# Mutating a minibinder against Variovorax ribonuclease VapC

The target is ribonuclease VapC from Variovorax.

Target sequence: MIVLDTNVLSEPSKSVVNPVVMEWLERQQIDGLYTTSVNAMELLEGIGRLPEGARKRSLESANGKVLNELEGRILPFDVAAAEAYADLMNSTRRNGLSVRVADCMIAAVASIHGFVVATGDDAPFKAMGLKVINPWTA

Starting binder: GELSEEDKEYIRDFVRIMSKFILILRGVSALFLSEEDKEYIVSQFEDEEAREEARKILEELEKARKEAAAQ

Here is the predicted structure of the unmutated complex.
Amino acid sequence: MIVLDTNVLSEPSKSVVNPVVMEWLERQQIDGLYTTSVNAMELLEGIGRLPEGARKRSLESANGKVLNELEGRILPFDVAAAEAYADLMNSTRRNGLSVRVADCMIAAVASIHGFVVATGDDAPFKAMGLKVINPWTA
Amino acid sequence: GELSEEDKEYIRDFVRIMSKFILILRGVSALFLSEEDKEYIVSQFEDEEAREEARKILEELEKARKEAAAQ
Repeated sequence: MIVLDTNVLSEPSKSVVNPVVMEWLERQQIDGLYTTSVNAMELLEGIGRLPEGARKRSLESANGKVLNELEGRILPFDVAAAEAYADLMNSTRRNGLSVRVADCMIAAVASIHGFVVATGDDAPFKAMGLKVINPWTA
Repeated sequence: GELSEEDKEYIRDFVRIMSKFILILRGVSALFLSEEDKEYIVSQFEDEEAREEARKILEELEKARKEAAAQ
């Protein structure tokens, strides 16, 4: 079971896609692919920042349908995740490391499910002790 | 009515993105969109001119994917 980080989730939407990442995504079993509500938040916020026009409208419409298709596989940041977040953030700080709040929230959700994180920015997730796949180098 | 250039850009972008996500959803079980998948994408447009544009784009994408697979 794999949690797709925002940069992986958004790759199919890019004007020019990396074929290595696309081939990796196509090889996965769909019932093993998840994301989190934090990733959905980042995706939607990023689209919302785009200038008005056909590109923004297409991204809103297509990604809205994609998130709807993922219903049931968008893992919430709930109380259990909040408890895991506190442990991960405190442990990471004790080790002298600094990570983004959003990355720690994603890691917390992934950790309570025992899922691997797929991301192009693997360093913070490795620092928090998560199992990580980087589709750009896989 | 006639589609504006902005409408065509929107349709092309939407069809391209949806095609890629549907192929990911099908995974290793499909190399190309099924006729049902194509109709699902086309049905997202109510205007027949937009539907025809979507069908044209789907044909272009399938041709490109077939050429890549033959490599």

All structures and binding effects here are predictions from computer-modelled interfaces, not measurements.

## Trial 1: E6P + Y10R + K20A

Carrying E6P + Y10R + K20A, the binder is predicted to bind far worse than the starting design, which remains the working design. In the binder's first helix, E6 forms a salt bridge with target R57, Y10 lies along R57 and S58 and hydrogen-bonds to S61, and K20 rests on P12, V17 and M22. The variant cannot be placed confidently. Proline may distort the helix and arginine may repel R57, but their effects cannot be separated.

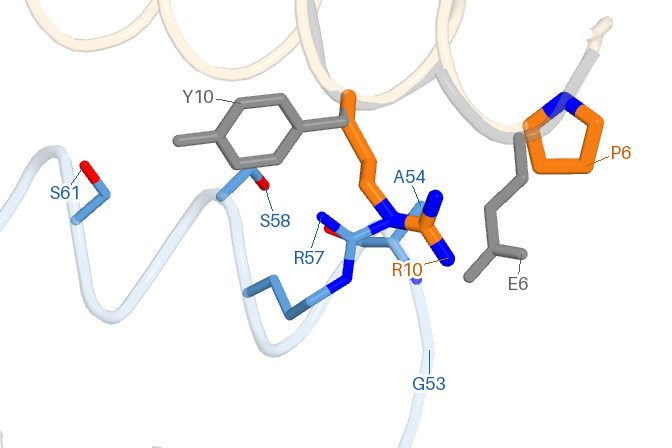
Y10R and E6P overlaid on the earlier pose, with old side chains gray, new ones orange, and target residues including A54, R57 and S61 blue. Throughout, dashed lines are the polar contacts of just the one model drawn; the text goes by what most predictions agree on, which may be fewer bonds.

## Trial 2: Y10F + Q44L

Y10F + Q44L greatly weakens predicted binding and leaves no reliable pose. Phenylalanine lacks the hydroxyl that Y10 offers target S61, and leucine lacks the amide through which Q44, in the second helix, bonds to target K65. Either lost hydrogen bond could matter.

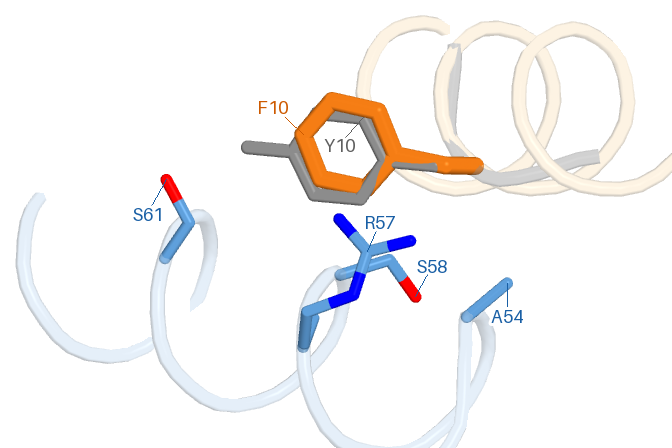
Y10F overlaid on the earlier pose beside target A54, R57, S58 and S61.

## Trial 3: I17V + F21L

In our computational screen, I17V + F21L is predicted to weaken binding sharply. Midway along the first helix, I17 sits against target S13 and A62, and F21 against P12 and V66. The variant's placement is uncertain, but shrinking both side chains plausibly leaves this largely nonpolar surface underfilled.

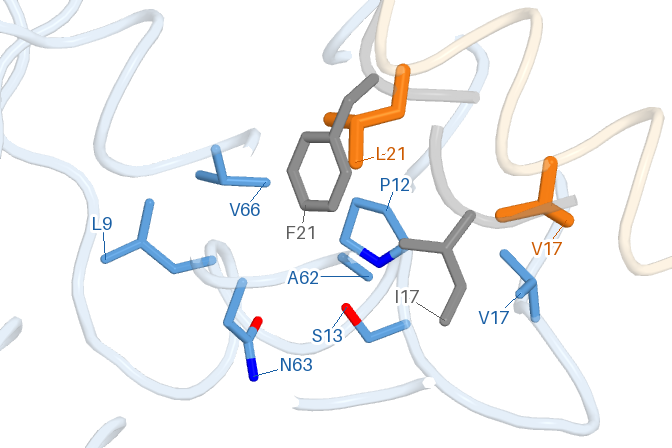
F21L and I17V near target P12, S13, A62 and V66.

## Trial 4: E6I + I24L

With E6I + I24L in place, the binder is expected to hold the target far more loosely, and no dependable pose emerges. Isoleucine cannot reproduce E6's salt bridge to target R57. Leucine keeps position 24 hydrophobic but changes the branching presented to target P12, M22 and L25. Either could be responsible.

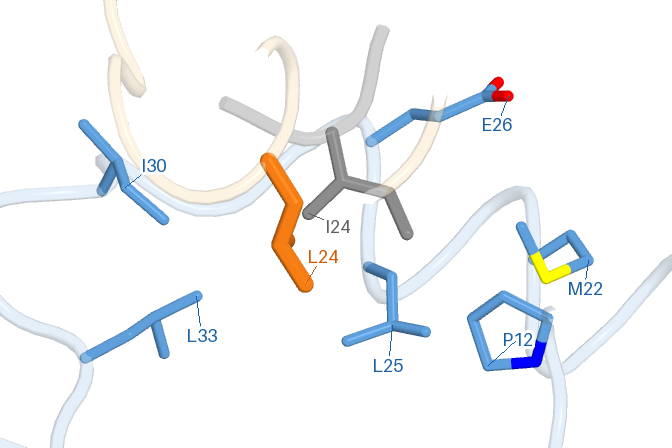
I24L beside target P12, M22 and L25.

## Trial 5: F14Y + M18Q

Carrying F14Y + M18Q, the binder is predicted to bind far worse than the working design. F14 and M18, a turn apart, both cover target A62 and K65, with F14 also reaching S61. The variant does not dock convincingly, perhaps because polar groups are costly to bury there.

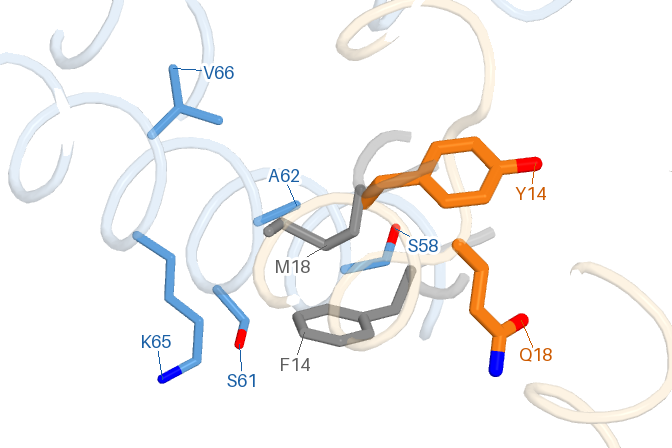
M18Q and F14Y overlaid on the earlier pose near target S61, A62 and K65.

## Trial 6: K20L + F21G

K20L + F21G severely weakens modelled binding, leaving the pose unresolved. Leucine might seem suited to K20's nonpolar partners, target P12, V17 and M22. However, glycine removes the ring covering P12 and V66 and tends to destabilize helices, which could mask any benefit.

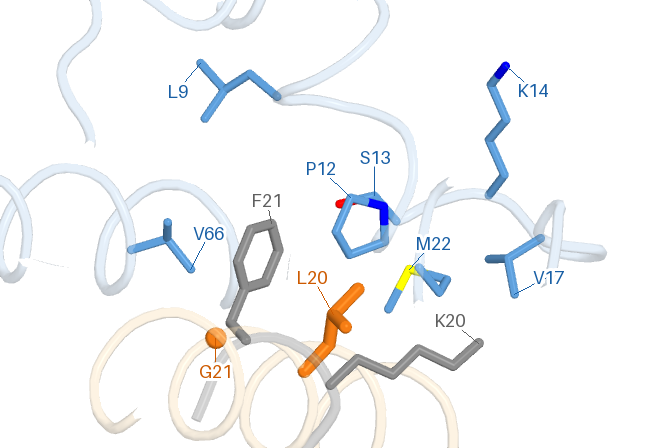
K20L and F21G overlaid on the earlier pose near target P12, V17, M22 and V66.

## Trial 7: I24A

Our screen predicts that I24A weakens binding greatly, with no trustworthy pose. This mutation stands alone, so the loss belongs to position 24. Alanine suits a helix but is probably too short to fill the hydrophobic patch formed by target P12, M22 and L25.

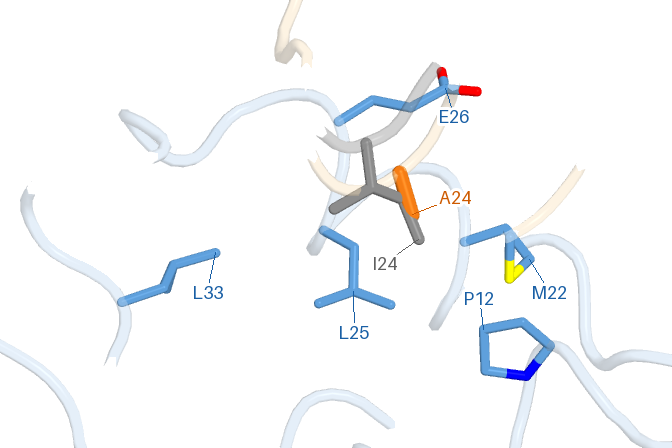
I24A facing target P12, M22 and L25.

## Trial 8: D13S + Y40F

With D13S + Y40F, the binder is expected to bind more loosely, a clear but smaller setback, again without a secure pose. D13, in the first helix, forms a salt bridge with target R55 and a hydrogen bond with S58, whereas Y40, in the second, only grazes K65 and E69. The lost charge is the likelier cause, though it is not tested alone.

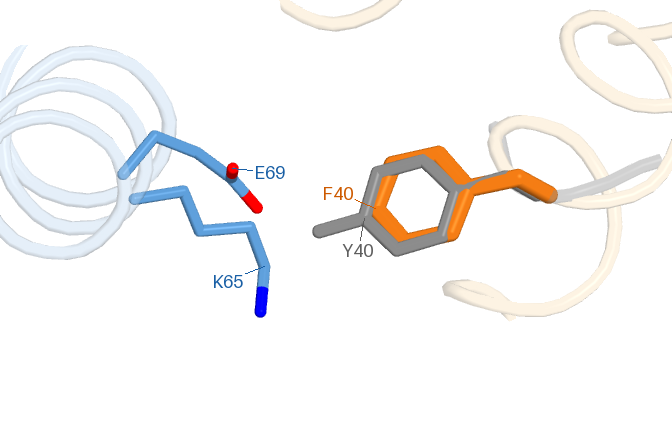
Y40F overlaid on the earlier pose near target K65 and E69.

## Trial 9: E9M + M18I + F21I

Carrying E9M + M18I + F21I, the binder is predicted to bind far worse, and its position is uncertain. E9 leans on target A54, M18 on A62 and K65, and F21 on P12 and V66. The replacements are all hydrophobic, but isoleucine has neither methionine's flexible reach nor phenylalanine's broad face, so shape may be the problem.

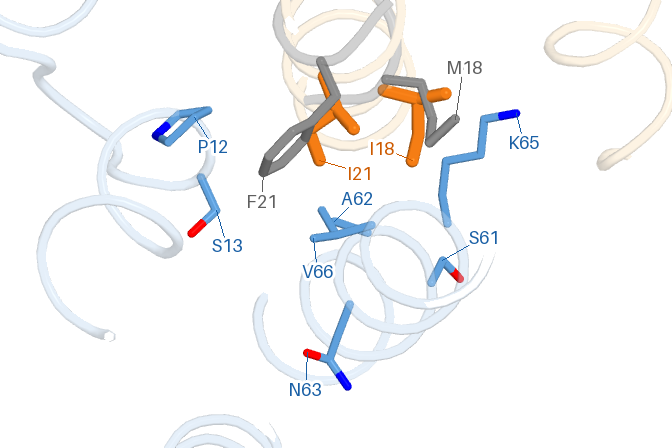
F21I and M18I near target P12, A62, K65 and V66.

## Trial 10: I24S

I24S strongly weakens predicted binding and yields no credible pose. Serine offers a small, polar side chain to target P12, M22 and L25. Together with I24A, this suggests that the patch needs nonpolar bulk.

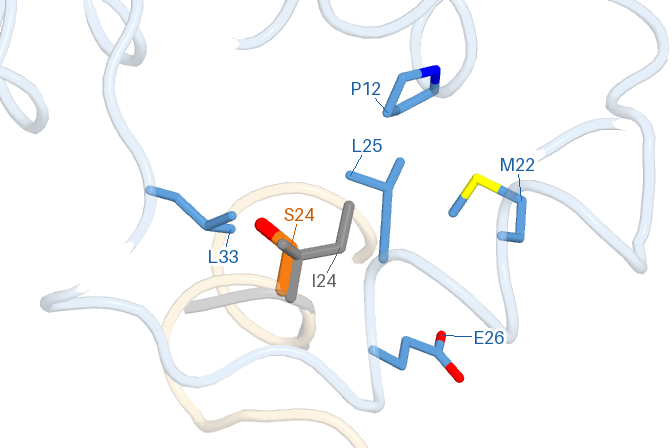
I24S overlaid on the earlier pose beside target P12, M22 and L25.

## Trial 11: F14L + M18I

In our screen, F14L + M18I is predicted to weaken binding greatly. Both side chains stay nonpolar, yet the binder no longer settles reliably on the target. The original ring and flexible chain may fit target A62 and K65 better, though neither mutation is isolated.

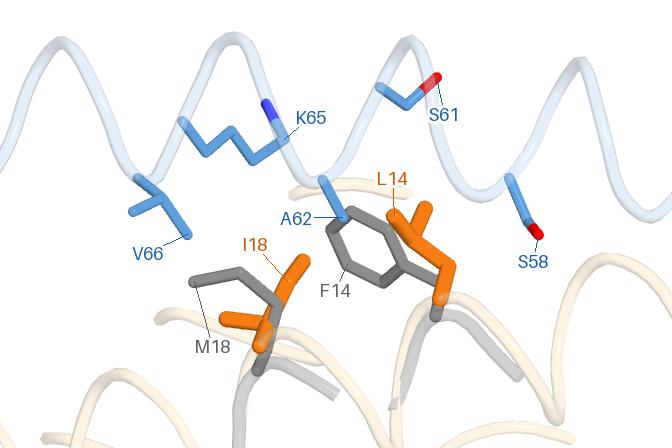
F14L and M18I near target S61, A62 and K65.

## Trial 12: E6D

With E6D, the binder is predicted to bind more tightly, and this becomes the working design. Aspartate keeps the salt bridge to target R57 while losing glutamate's contact with A54 in this model. A shorter acid may form the ion pair at less cost in flexibility, though the contacts alone do not explain the gain. The earlier proline and isoleucine variants both lacked this charge.

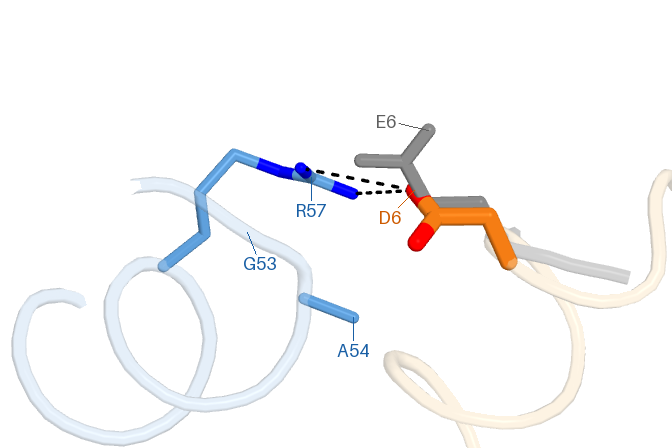
E6D beside target G53, A54 and R57.

## Trial 13: I17F + L23R

Carrying I17F + L23R, the binder is predicted to bind far worse than the working design, with no well-defined pose. I17 fits against target S13 and A62, where a ring may be too large. L23, further along the helix, only brushes target E26, and any attraction arginine adds does not rescue the pair.

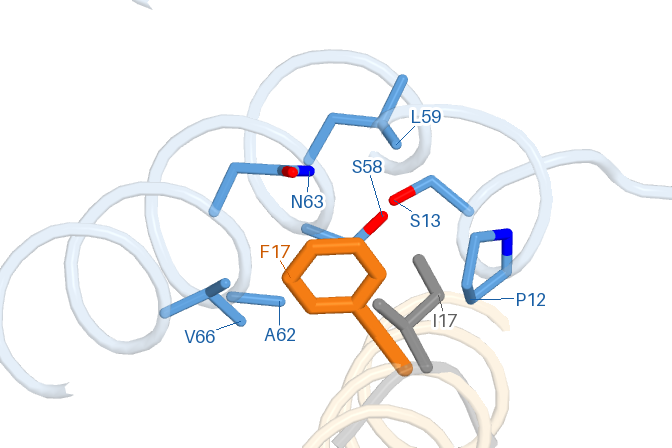
I17F overlaid on the earlier pose among target S13, L59 and A62.

## Trial 14: I17P + L25R

I17P + L25R drastically weakens predicted binding, and the binder cannot be positioned with confidence. Proline probably disrupts the first helix where it meets target S13 and A62. Binder L25 now touches target I30 and E69; arginine could pair with the latter but would bring charge against the former.

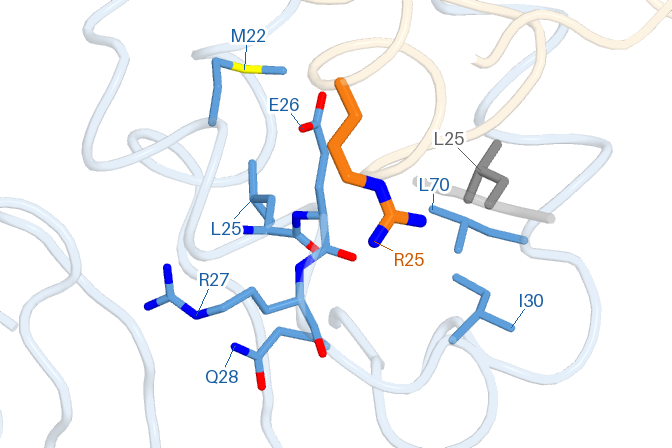
L25R overlaid on the earlier pose near target L25, E26, I30 and L70.

## Trial 15: F21W + L25M

Our screen predicts that F21W + L25M strengthens binding, and both mutations join E6D in the working design. Tryptophan retains the contacts with target P12 and V66 and also reaches L9, while methionine keeps those with I30 and E69. The larger ring is an attractive explanation, consistent with the losses in variants carrying leucine, isoleucine or glycine at 21, but M25 may contribute too.

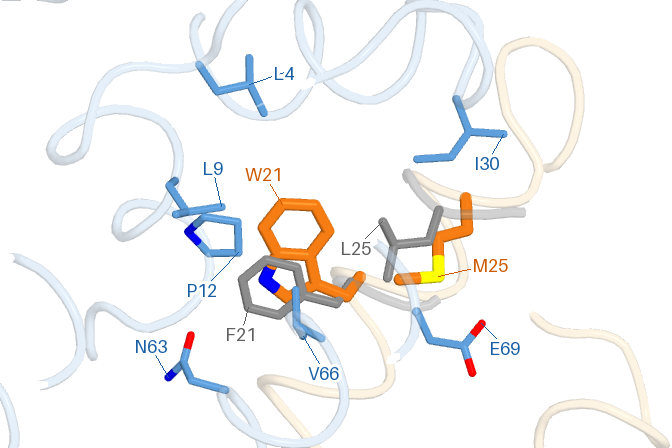
F21W and L25M near target L9, P12, I30, V66 and E69.

## Trial 16: S29G

With S29G, the binder is expected to bind about as before, so the mutation is not kept. In the loop after the first helix, neither serine nor glycine makes lasting contact with the target. Binder I24 gains a contact with target E26, without evident benefit.

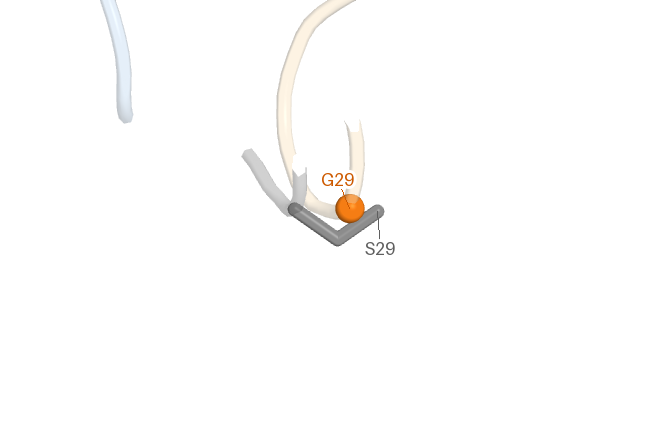
S29G, with no target residue close enough to be drawn.

## Trial 17: R16Y

Carrying R16Y, the binder is predicted to bind much like the working design, which stays unchanged. Here R16, in the first helix, only skims target K14 and S15, and tyrosine makes no persistent contact. Other models show R16 hydrogen-bonding to the K14 backbone while close to the like-charged R55, so its net contribution may be small.

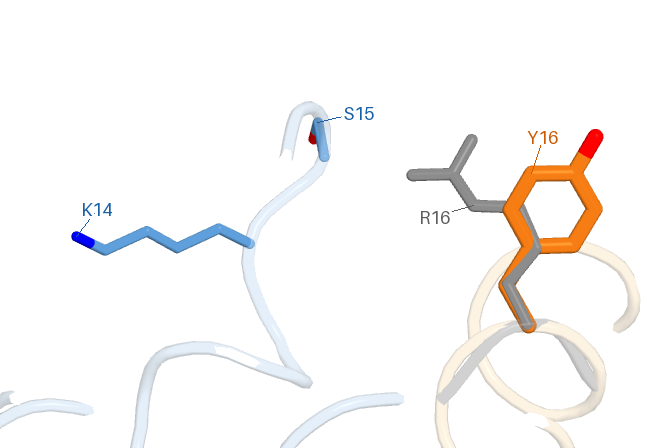
R16Y near target K14 and S15.

## Trial 18: R26K + V28G + E46D

R26K + V28G + E46D strengthens predicted binding, and all are kept. Binder positions 26, ending the first helix, and 46, in a loop, have no stable target contacts before or after. At loop position 28, glycine gives up valine's contact with target R27 but preserves the backbone hydrogen bond to E26. Glycine may ease that geometry, but the contacts do not account for the gain.

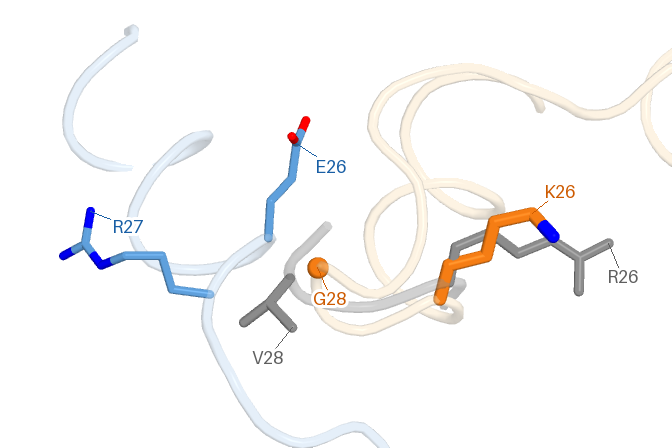
V28G and R26K near target E26 and R27.

## What this target wants

The best design carries E6D + F21W + L25M + R26K + V28G + E46D. It has a confidently modelled interface and is predicted to bind far better than the starting design.

Final binder: GELSEDDKEYIRDFVRIMSKWILIMKGGSALFLSEEDKEYIVSQFDDEEAREEARKILEELEKARKEAAAQ

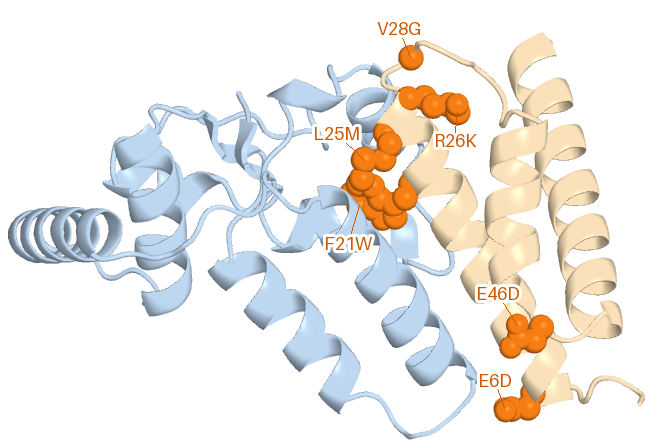
The final complex, with the target pale blue, the binder pale orange, and side chains changed from the start as orange spheres.

The predictions favor a first helix with acids near its beginning and well-fitted hydrophobic side chains further along. D6 pairs with target R57 and regains the A54 contact in the final model, D13 pairs with R55, and Y10 offers its hydroxyl to S61. F14, I17 and M18 surround target A62, W21 spans L9, P12 and V66, I24 covers P12 and L25, and M25 meets I30, E69 and L70.

At the edges, the modelled interface retains K20 against target P12, V17 and M22, Q44's hydrogen bond to K65, and both G28's backbone bond and R65's salt bridge to target E26. Binder positions 16 and 29 tolerate the substitutions tried.

The clearest evidence favors aspartate over glutamate at 6 and argues against small side chains at 24. More tentatively, since these mutations come in combinations, the predictions discourage proline or glycine within the first helix's binding face, removing the acids or hydrogen-bonding groups, reshaping 14, 17 or 18, and shrinking the ring at 21.